# A minibinder at a helical patch of RsmD

An isoleucine on the target's surface offered a binder two things at once: a hydrophobic side chain to lean against and a backbone carbonyl open to hydrogen bonding. It belongs to RsmD, the 16S rRNA (guanine(966)-N(2))-methyltransferase from Desulfuromonadia, and its partner was a helical minibinder of 72 residues. Nothing here was measured; structures and binding outcomes alike were computed.

Target sequence: MRIISGIARGRQLATFSGLDIRPTPDRVREAIFSILTSKLETFHGTNVLELFAGSGAQSLEALSRGAKCATLVDSGKTAAKVMIENIKRCRFEAETRVINQDVFATLPQLITMAPFDLILLDPPYHQNLLANAIEQIEHLKLLGKKGIICAESCKDESLCDFKTLRLMDERTYGSSKIHFLCLT

Starting binder sequence: SIDERLRELLFNLVSAYFEGKPTVAENAQKFLDYYRKNKDTEAGKKHREKFLIVFGGDDAEKTAEEIIKKFQ

Structure prediction before any mutation:
């Protein structure tokens, strides 16, 4: 797994050992970021949030492509160690903040860093976390006017209607579905 | 700057509140005191809105005072 484009292109990322979830394939991350490039027009100056961040690969890709800063949240101690190592490998220590805390406990605190231009979510599939997280993002007004939510779910999941968010695009990659939402 | 100080104080209050720390009343008082001095600035108006989104109500000073009394 490696950074695909930008200033950190080619940097090899550490992954979770052994037992756990396969990381998003490089080709799927490339496809996601091709879509984000089209919809955001530029990563430069963007404020990024990643919830359920895991290895941090998506935030680090955004930073490599010119994003200004990224806040990464994950409750896992192993995830936090992997994220910190990957931040160091990409040399983005100054542009990142890692919060090793439960996502839902962290969300109210994030209002002080809002608005976010890109919000990335990849929660565990076996819990009903995605819709709840997006509802909190909406309630706390975390998404900036031109911002995009990029949310991963299992392919069978549909997101319901939100009051101030609309689905702008949706793509299926194997067993995963990627939802792109923006403000109405 | 006023904005940076309000941001820090609001972050400390929100963190203490949702983490259940014994410092909630202290942090609410620090935010309230600095907010009062600066409430008519652009930074004050911005952080008033953020405070009310998190804690509710329509008056940030009144809501902050209620938090202080509840957690003393």
């Amino acid at each position: 797994m490696r950074i695909i484009s930008g200033i950190a292109r080619g940097r090899q990322l550490a992954t979770f050992s052994g037992l756990d979830i396969r990381p998003t394939p490089d080709r799927v991350r490339e496809a996601i970021f091709s879509i984000l490039t089209s919809k955001l027009e530029t990563f430069h100056g963007t404020n990024v949030l990643e919830l359920f961040a895991g290895s941090g690969a998506q935030s680090l890709e955004a930073l490599s492509r010119g994003a200004k800063c990224a806040t990464l949240v994950d409750s896992g101690k192993t995830a936090a160690k992997v994220m910190i190592e990957n931040i160091k490998r990409c040399r983005f220590e100054a542009e990142t903040r890692v919060i090793n805390q439960d996502v839902f406990a962290t969300l109210p605190q994030l209002i002080t860093m809002a608005p976010f231009d890109l919000i990335l979510l990849d929660p565990p599939y076996h819990q009903n976390l995605l819709a709840n997280a997006i509802e909190q993002i909406e309630h706390l007004k975390l998404l900036g006017k031109k911002g995009i939510i990029c949310a991963e779910s299992c392919k069978d999941e549909s997101l319901c209607d939100f009051k101030t968010l609309r689905l702008m695009d949706e793509r299926t990659y194997g067993s995963s579905k990627i939802h792109f939402l923006c403000l109405t | 700057s006023i904005d940076e100080r309000l941001r820090e104080l609001l972050f400390n209050l929100v963190s203490a509140y949702f983490e259940g720390k014994p410092t909630v009343a202290e942090n609410a008082q620090k935010f309230l005191d600095y907010y009062r001095k600066n409430k008519d600035t652009e930074a004050g108006k911005k952080h008033r809105e953020k405070f009310l989104i998190v804690f509710g109500g329509d008056d940030a000073e009144k809501t902050a005072e209620e938090i202080i009394k509840k957690f003393q």

Binder helix 1 ran along the target's P108, Q109 and T112, presenting R7, L10, F11, V14, S15, F18 and E19. From helix 3, K50, I53 and V54 gathered around that isoleucine, target I111. Each trial made substitutions in the best binder so far, called the reference, and was judged against it.

## Helix 1 and the lysine on helix 3

The first trial was V14Y+K50I. V14 lay against target P108 and Q109, while K50 rested on I111 and hydrogen-bonded to the target backbone at I111 and A114. Built from the starting design, the variant was predicted to be by far the weaker binder, and it could not be placed reliably. Isoleucine cannot make lysine's side-chain hydrogen bonds, and tyrosine may have been too bulky, but the two effects could not be separated.

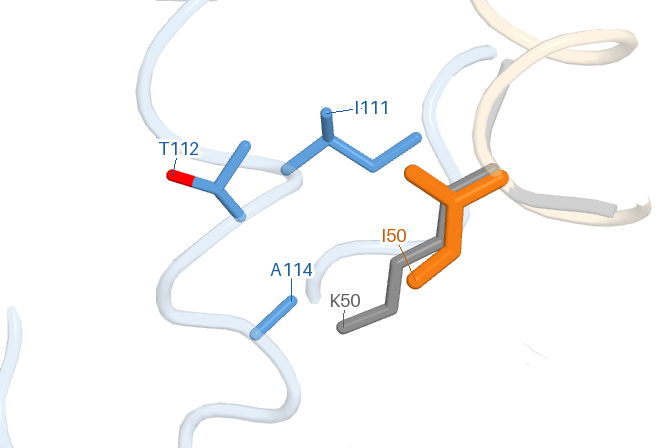
K50I, overlaid on the earlier design's pose, with the old side chain gray, the new one orange, and target I111, T112 and A114 blue. Dashes in these pictures mark polar contacts in a single prediction; the text counts only contacts that most of the models share.

F11W replaced a helix 1 phenylalanine that covered target Q109 and T112. With it in place, the target was engaged about as well as by the reference in the model, so the starting design stayed. The indole kept those contacts and reached target M113, and binder S15 gained a hydrogen bond to Q109. A larger aromatic ring apparently fitted, though the added contacts brought no clear benefit.

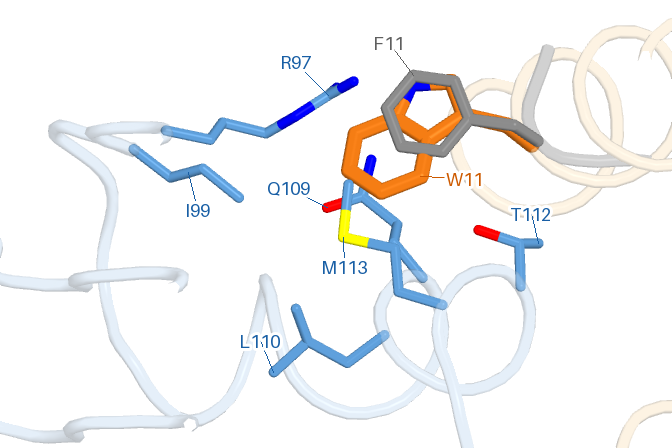
F11W among target R97, Q109, T112 and M113.

E19H+K30E changed a glutamate that hydrogen-bonded to target Q109 and a helix 2 lysine with no lasting target contact. The prediction was no gain, no loss, and neither was retained. H19 bonded to target Q101 and touched A105, while E30 made no persistent contact. One polar interaction had probably been traded for another of similar worth.

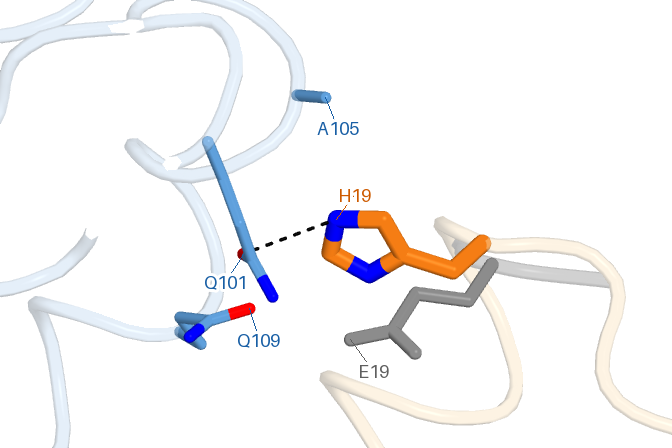
E19H beside target Q101, A105 and Q109.

F18L exchanged the ring lying on target P108 for a smaller aliphatic side chain. The binder's predicted hold on the target was weaker, and the model no longer settled on a pose. Aromatic faces stack well against proline rings, an interaction that leucine presumably could not reproduce.

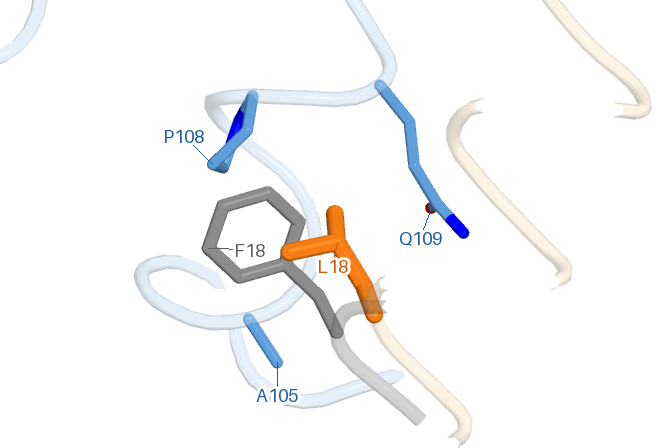
F18L near target A105, P108 and Q109.

F11R+S15V altered the ring over target Q109 and T112, together with the serine touching Q109 one turn along. Made from the same reference, this variant was computed to be much the weaker binder, with no dependable placement. Burying a charge in place of the ring would be costly, and β-branched valine is a modest helix former, so either could have contributed.

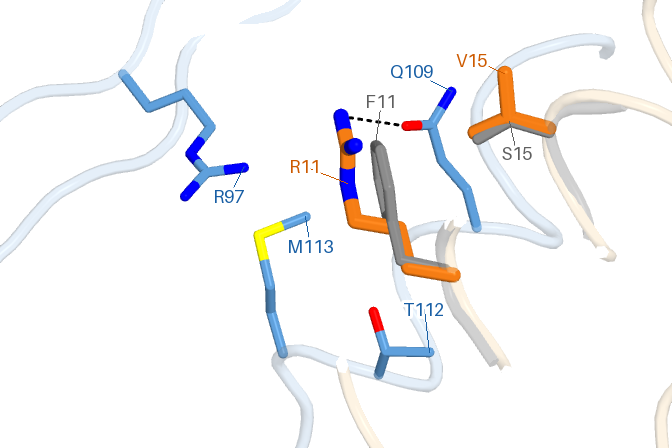
F11R+S15V with target R97, Q109, T112 and M113.

## The target surface from P108 to T112

H47W changed a helix 3 histidine that had no consistent contact with the target. With tryptophan there, the target was predicted to be engaged better, and this variant became the reference. W47 reached target T112, already bordered by binder R7, L10 and F11. The larger ring likely helped bury the threonine, whose methyl group suits a nonpolar neighbor.

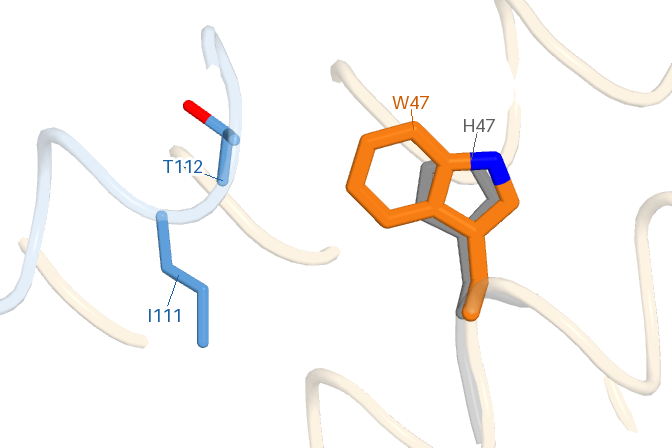
H47W next to target I111 and T112.

On that background, F11I put isoleucine in place of the ring against target Q109 and T112. The variant was dropped, as modelled binding was far worse. Its position on the target was uncertain. Since tryptophan had been tolerated, hydrophobicity alone seemed insufficient here, and a broad, flat side chain was probably needed.

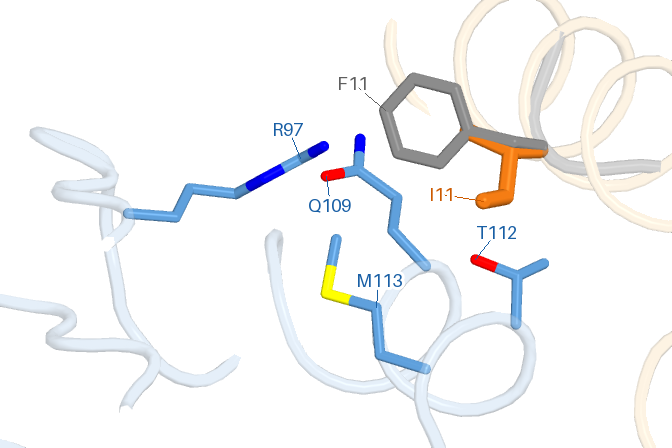
F11I, superposed on the earlier design's pose, with target R97, Q109, T112 and M113.

V14W+F18Y enlarged the valine touching target P108 and Q109 and added a hydroxyl to the ring on P108. The computed hold on the target was far weaker, and no trustworthy pose emerged. As with V14Y, an aromatic residue at position 14 may have wedged the surfaces apart. Neither was tried alone, however, and the hydroxyl of Y18 could also have interfered.

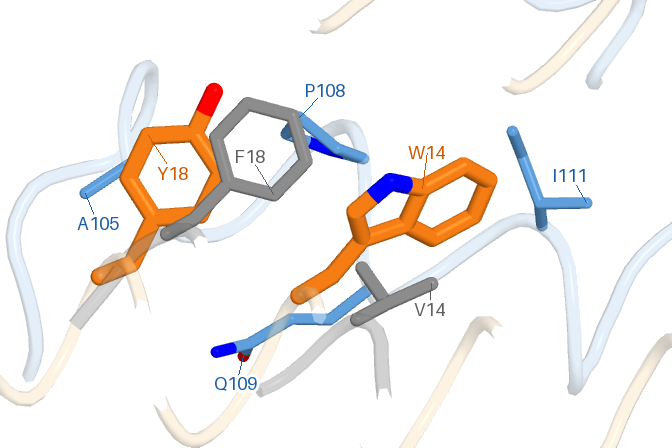
V14W+F18Y alongside target A105, P108, Q109 and I111.

F11W+E19H revisited the phenylalanine on target Q109 and T112 and the glutamate bonded to Q109. Built from the reference carrying W47, it was predicted to be the stronger binder, and both substitutions were carried forward. W11 retained the old contacts and added target R97, whose long side chain can lie along an indole. H19 hydrogen-bonded to target Q101 and nestled against Q101 and A105. Elsewhere, binder S15 touched Q109, and binder I53 gained a backbone hydrogen bond to target H139.

Both substitutions had appeared in neutral trials earlier. Small benefits may have added up, or W47 may have changed their setting, but neither could take the credit alone.

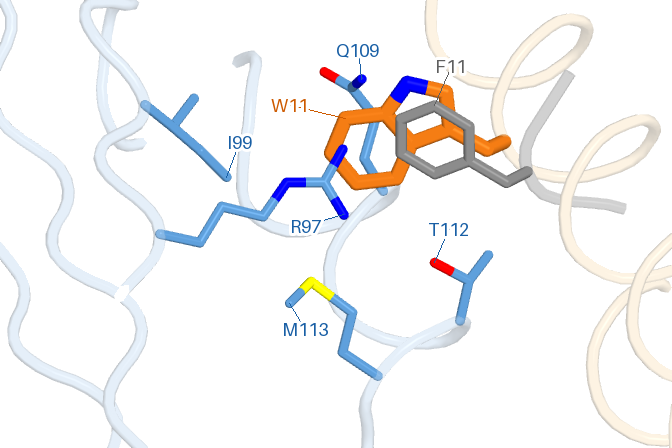
F11W with target R97, I99, Q109, T112 and M113.

V14L lengthened the side chain facing target P108 and Q109. With leucine in place, the model engaged the target better than the reference did, and L14 was kept. It touched Q109 but no longer P108, and binder S15 drew back from Q109, so the contacts did not explain the gain. Leucine favors a helix more than valine does and is slimmer than the aromatics tried here, which may have mattered.

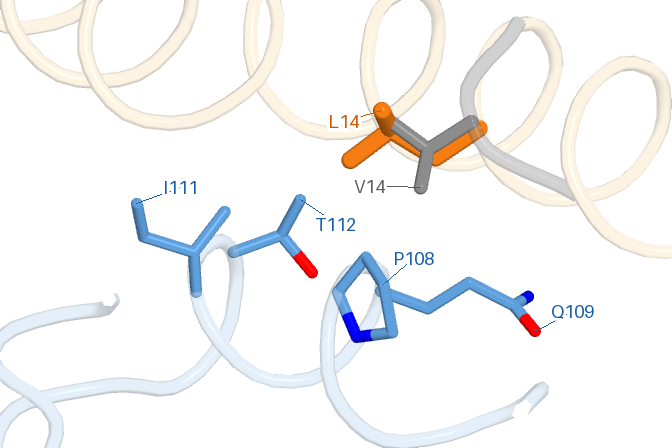
V14L facing target P108, Q109, I111 and T112.

## Around target I111 and the polar margins

V54F put a ring where a helix 3 valine met target I111. This one was discarded, being predicted to bind far worse. The model gave no convincing arrangement of the complex. Valine probably occupied a tight space, and phenylalanine would have pushed helix 3 away from the target.

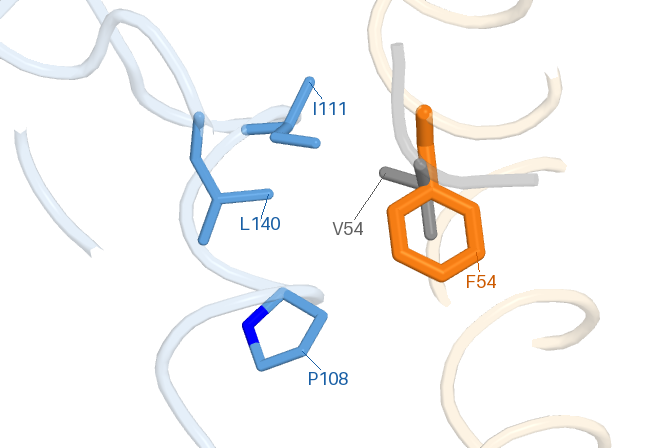
V54F near target P108, I111 and L140.

G56E gave a side chain to a loop glycine that made no regular target contact. The binder's expected hold was essentially unchanged, and the reference kept its glycine. E56 lay against target H139 and hydrogen-bonded to it. At the edge of an interface, such a bond may only repay the cost of displacing water and ordering a flexible side chain.

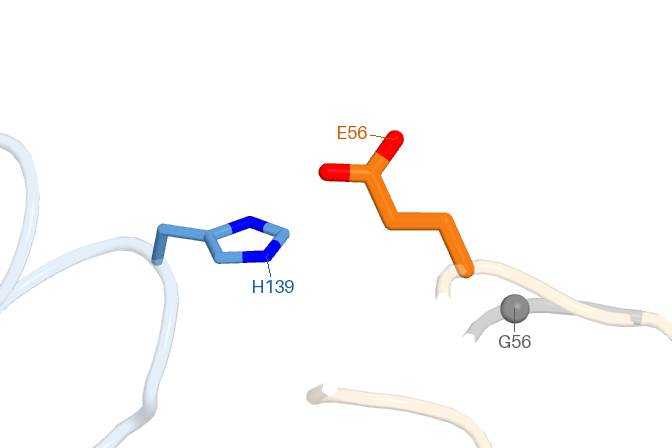
G56E beside target H139.

S15N+K50G changed a serine that now only grazed target Q109, and removed the lysine side chain that lay on I111 and bonded to the backbone of I111 and A114. Relative to the reference, the variant was predicted to be a much weaker binder. N15 made close contact and a hydrogen bond with Q109, whereas G50 scarcely reached I111. The lost lysine interactions, perhaps compounded by glycine loosening helix 3, were the likelier cause, though the pairing left this unproven.

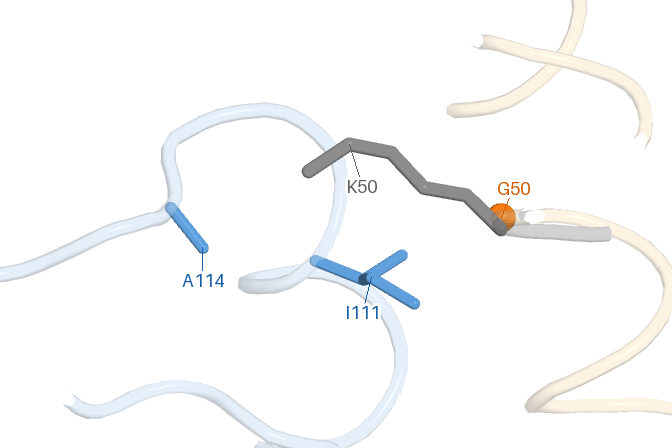
K50G with target I111 and A114.

S15D then changed only the serine at the fringe of target Q109. With aspartate there, predicted engagement was about equal to that of the reference, which stayed as it was. D15 formed a hydrogen bond to Q109, but water probably served these polar groups nearly as well.

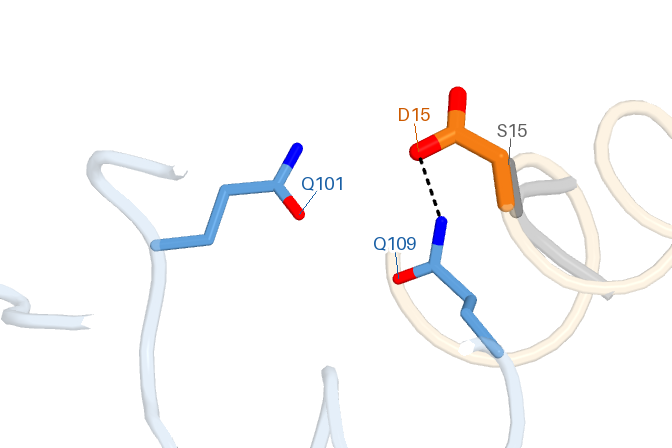
S15D near target Q101 and Q109.

V54R swapped the valine on target I111 for a long, charged residue. It was set aside, with far worse computed binding and no well-defined pose. Arginine would be poorly solvated against this hydrophobic surface. Like phenylalanine, it is also much larger than valine, so crowding could account for both results.

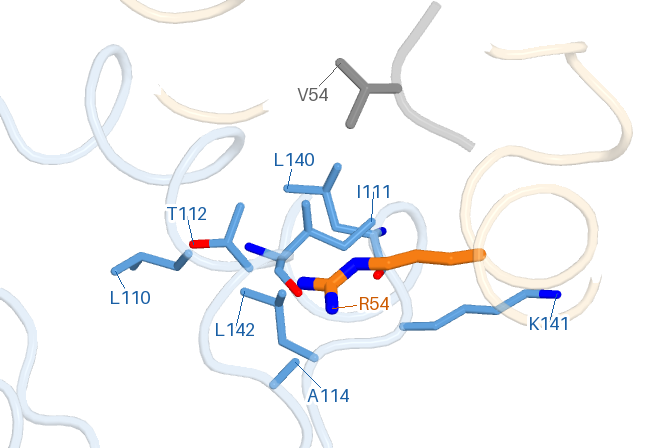
V54R, placed on the earlier design's pose, among target I111, A114, L140 and K141.

I53L moved the branch point of a helix 3 side chain that bridged target I111 and L140. The modelled hold on the target was weaker. L53 still met I111, but touched K141 instead of L140 and made a backbone hydrogen bond to target H139. Binder K50 meanwhile lost its bond to the backbone of target A114. The new shape seemed to reseat helix 3 less favorably, even with side-chain volume unchanged.

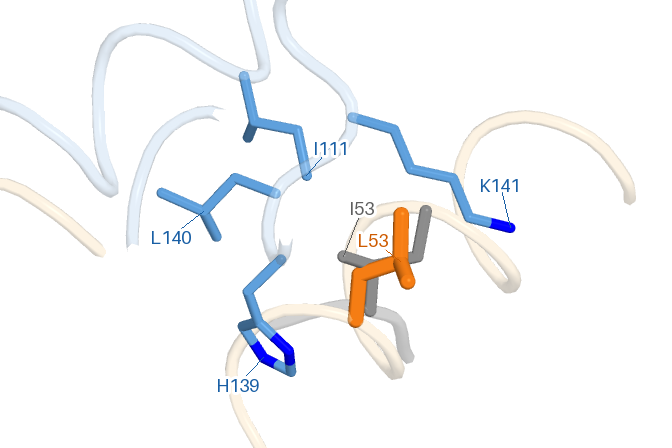
I53L with target I111, H139, L140 and K141.

L10M+V54F altered the helix 1 leucine on target T112 and the valine on I111. Derived from the reference, it was predicted to be the weaker binder by a wide margin, and its placement was unresolved. V54F had done the same alone, so little could be learned about methionine at position 10.

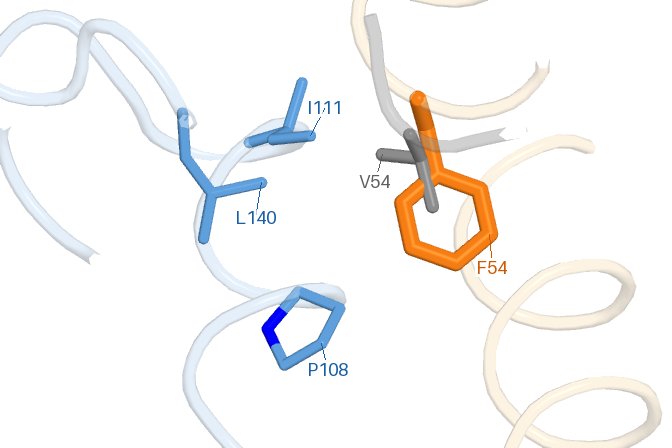
V54F from the paired substitution, with target P108, I111 and L140.

## The whole interface

The best design overall carried F11W+V14L+E19H+H47W. It was predicted to bind far better than the starting design, with a confidently modelled interface.

Final binder sequence: SIDERLRELLWNLLSAYFHGKPTVAENAQKFLDYYRKNKDTEAGKKWREKFLIVFGGDDAEKTAEEIIKKFQ

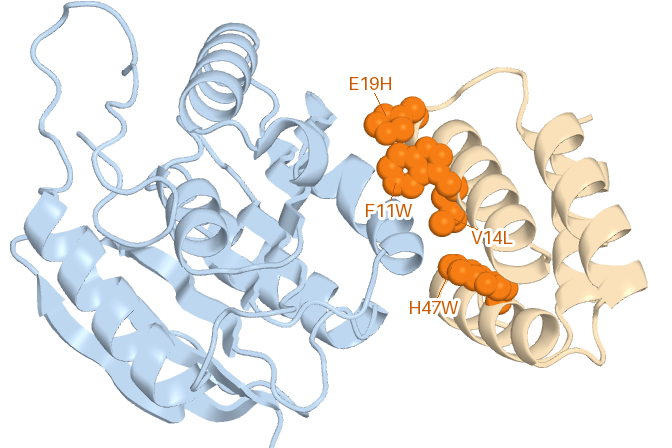
The final complex, with the target pale blue, the binder pale orange, and side chains that differ from the start as orange spheres.

Along binder helix 1, the predictions favored an aromatic ring at position 11 over target Q109 and T112, leucine at 14 against Q109, and phenylalanine at 18 on P108. Tryptophan at 11 helped in company with histidine at 19, which in the final model hydrogen-bonded to target Q101 and Q109. Binder R7 and L10 also lined T112, although R7 sat near the like charge of target R97, and neither was varied alone.

On helix 3, they favored tryptophan at 47 reaching target T112, isoleucine at 53 spanning I111 and L140, and a compact valine at 54 on I111. Lysine at 50 appeared worth preserving for its bonds to the target backbone, though it was only replaced in paired substitutions.

They argued against nonaromatic residues at 11 or 18, large side chains at 54, leucine at 53 and, less certainly, aromatics at 14. New hydrogen bonds from positions 15 and 56 brought no predicted gain on their own. Above all, the models favored closely fitting nonpolar side chains around the target helix from P108 to T112.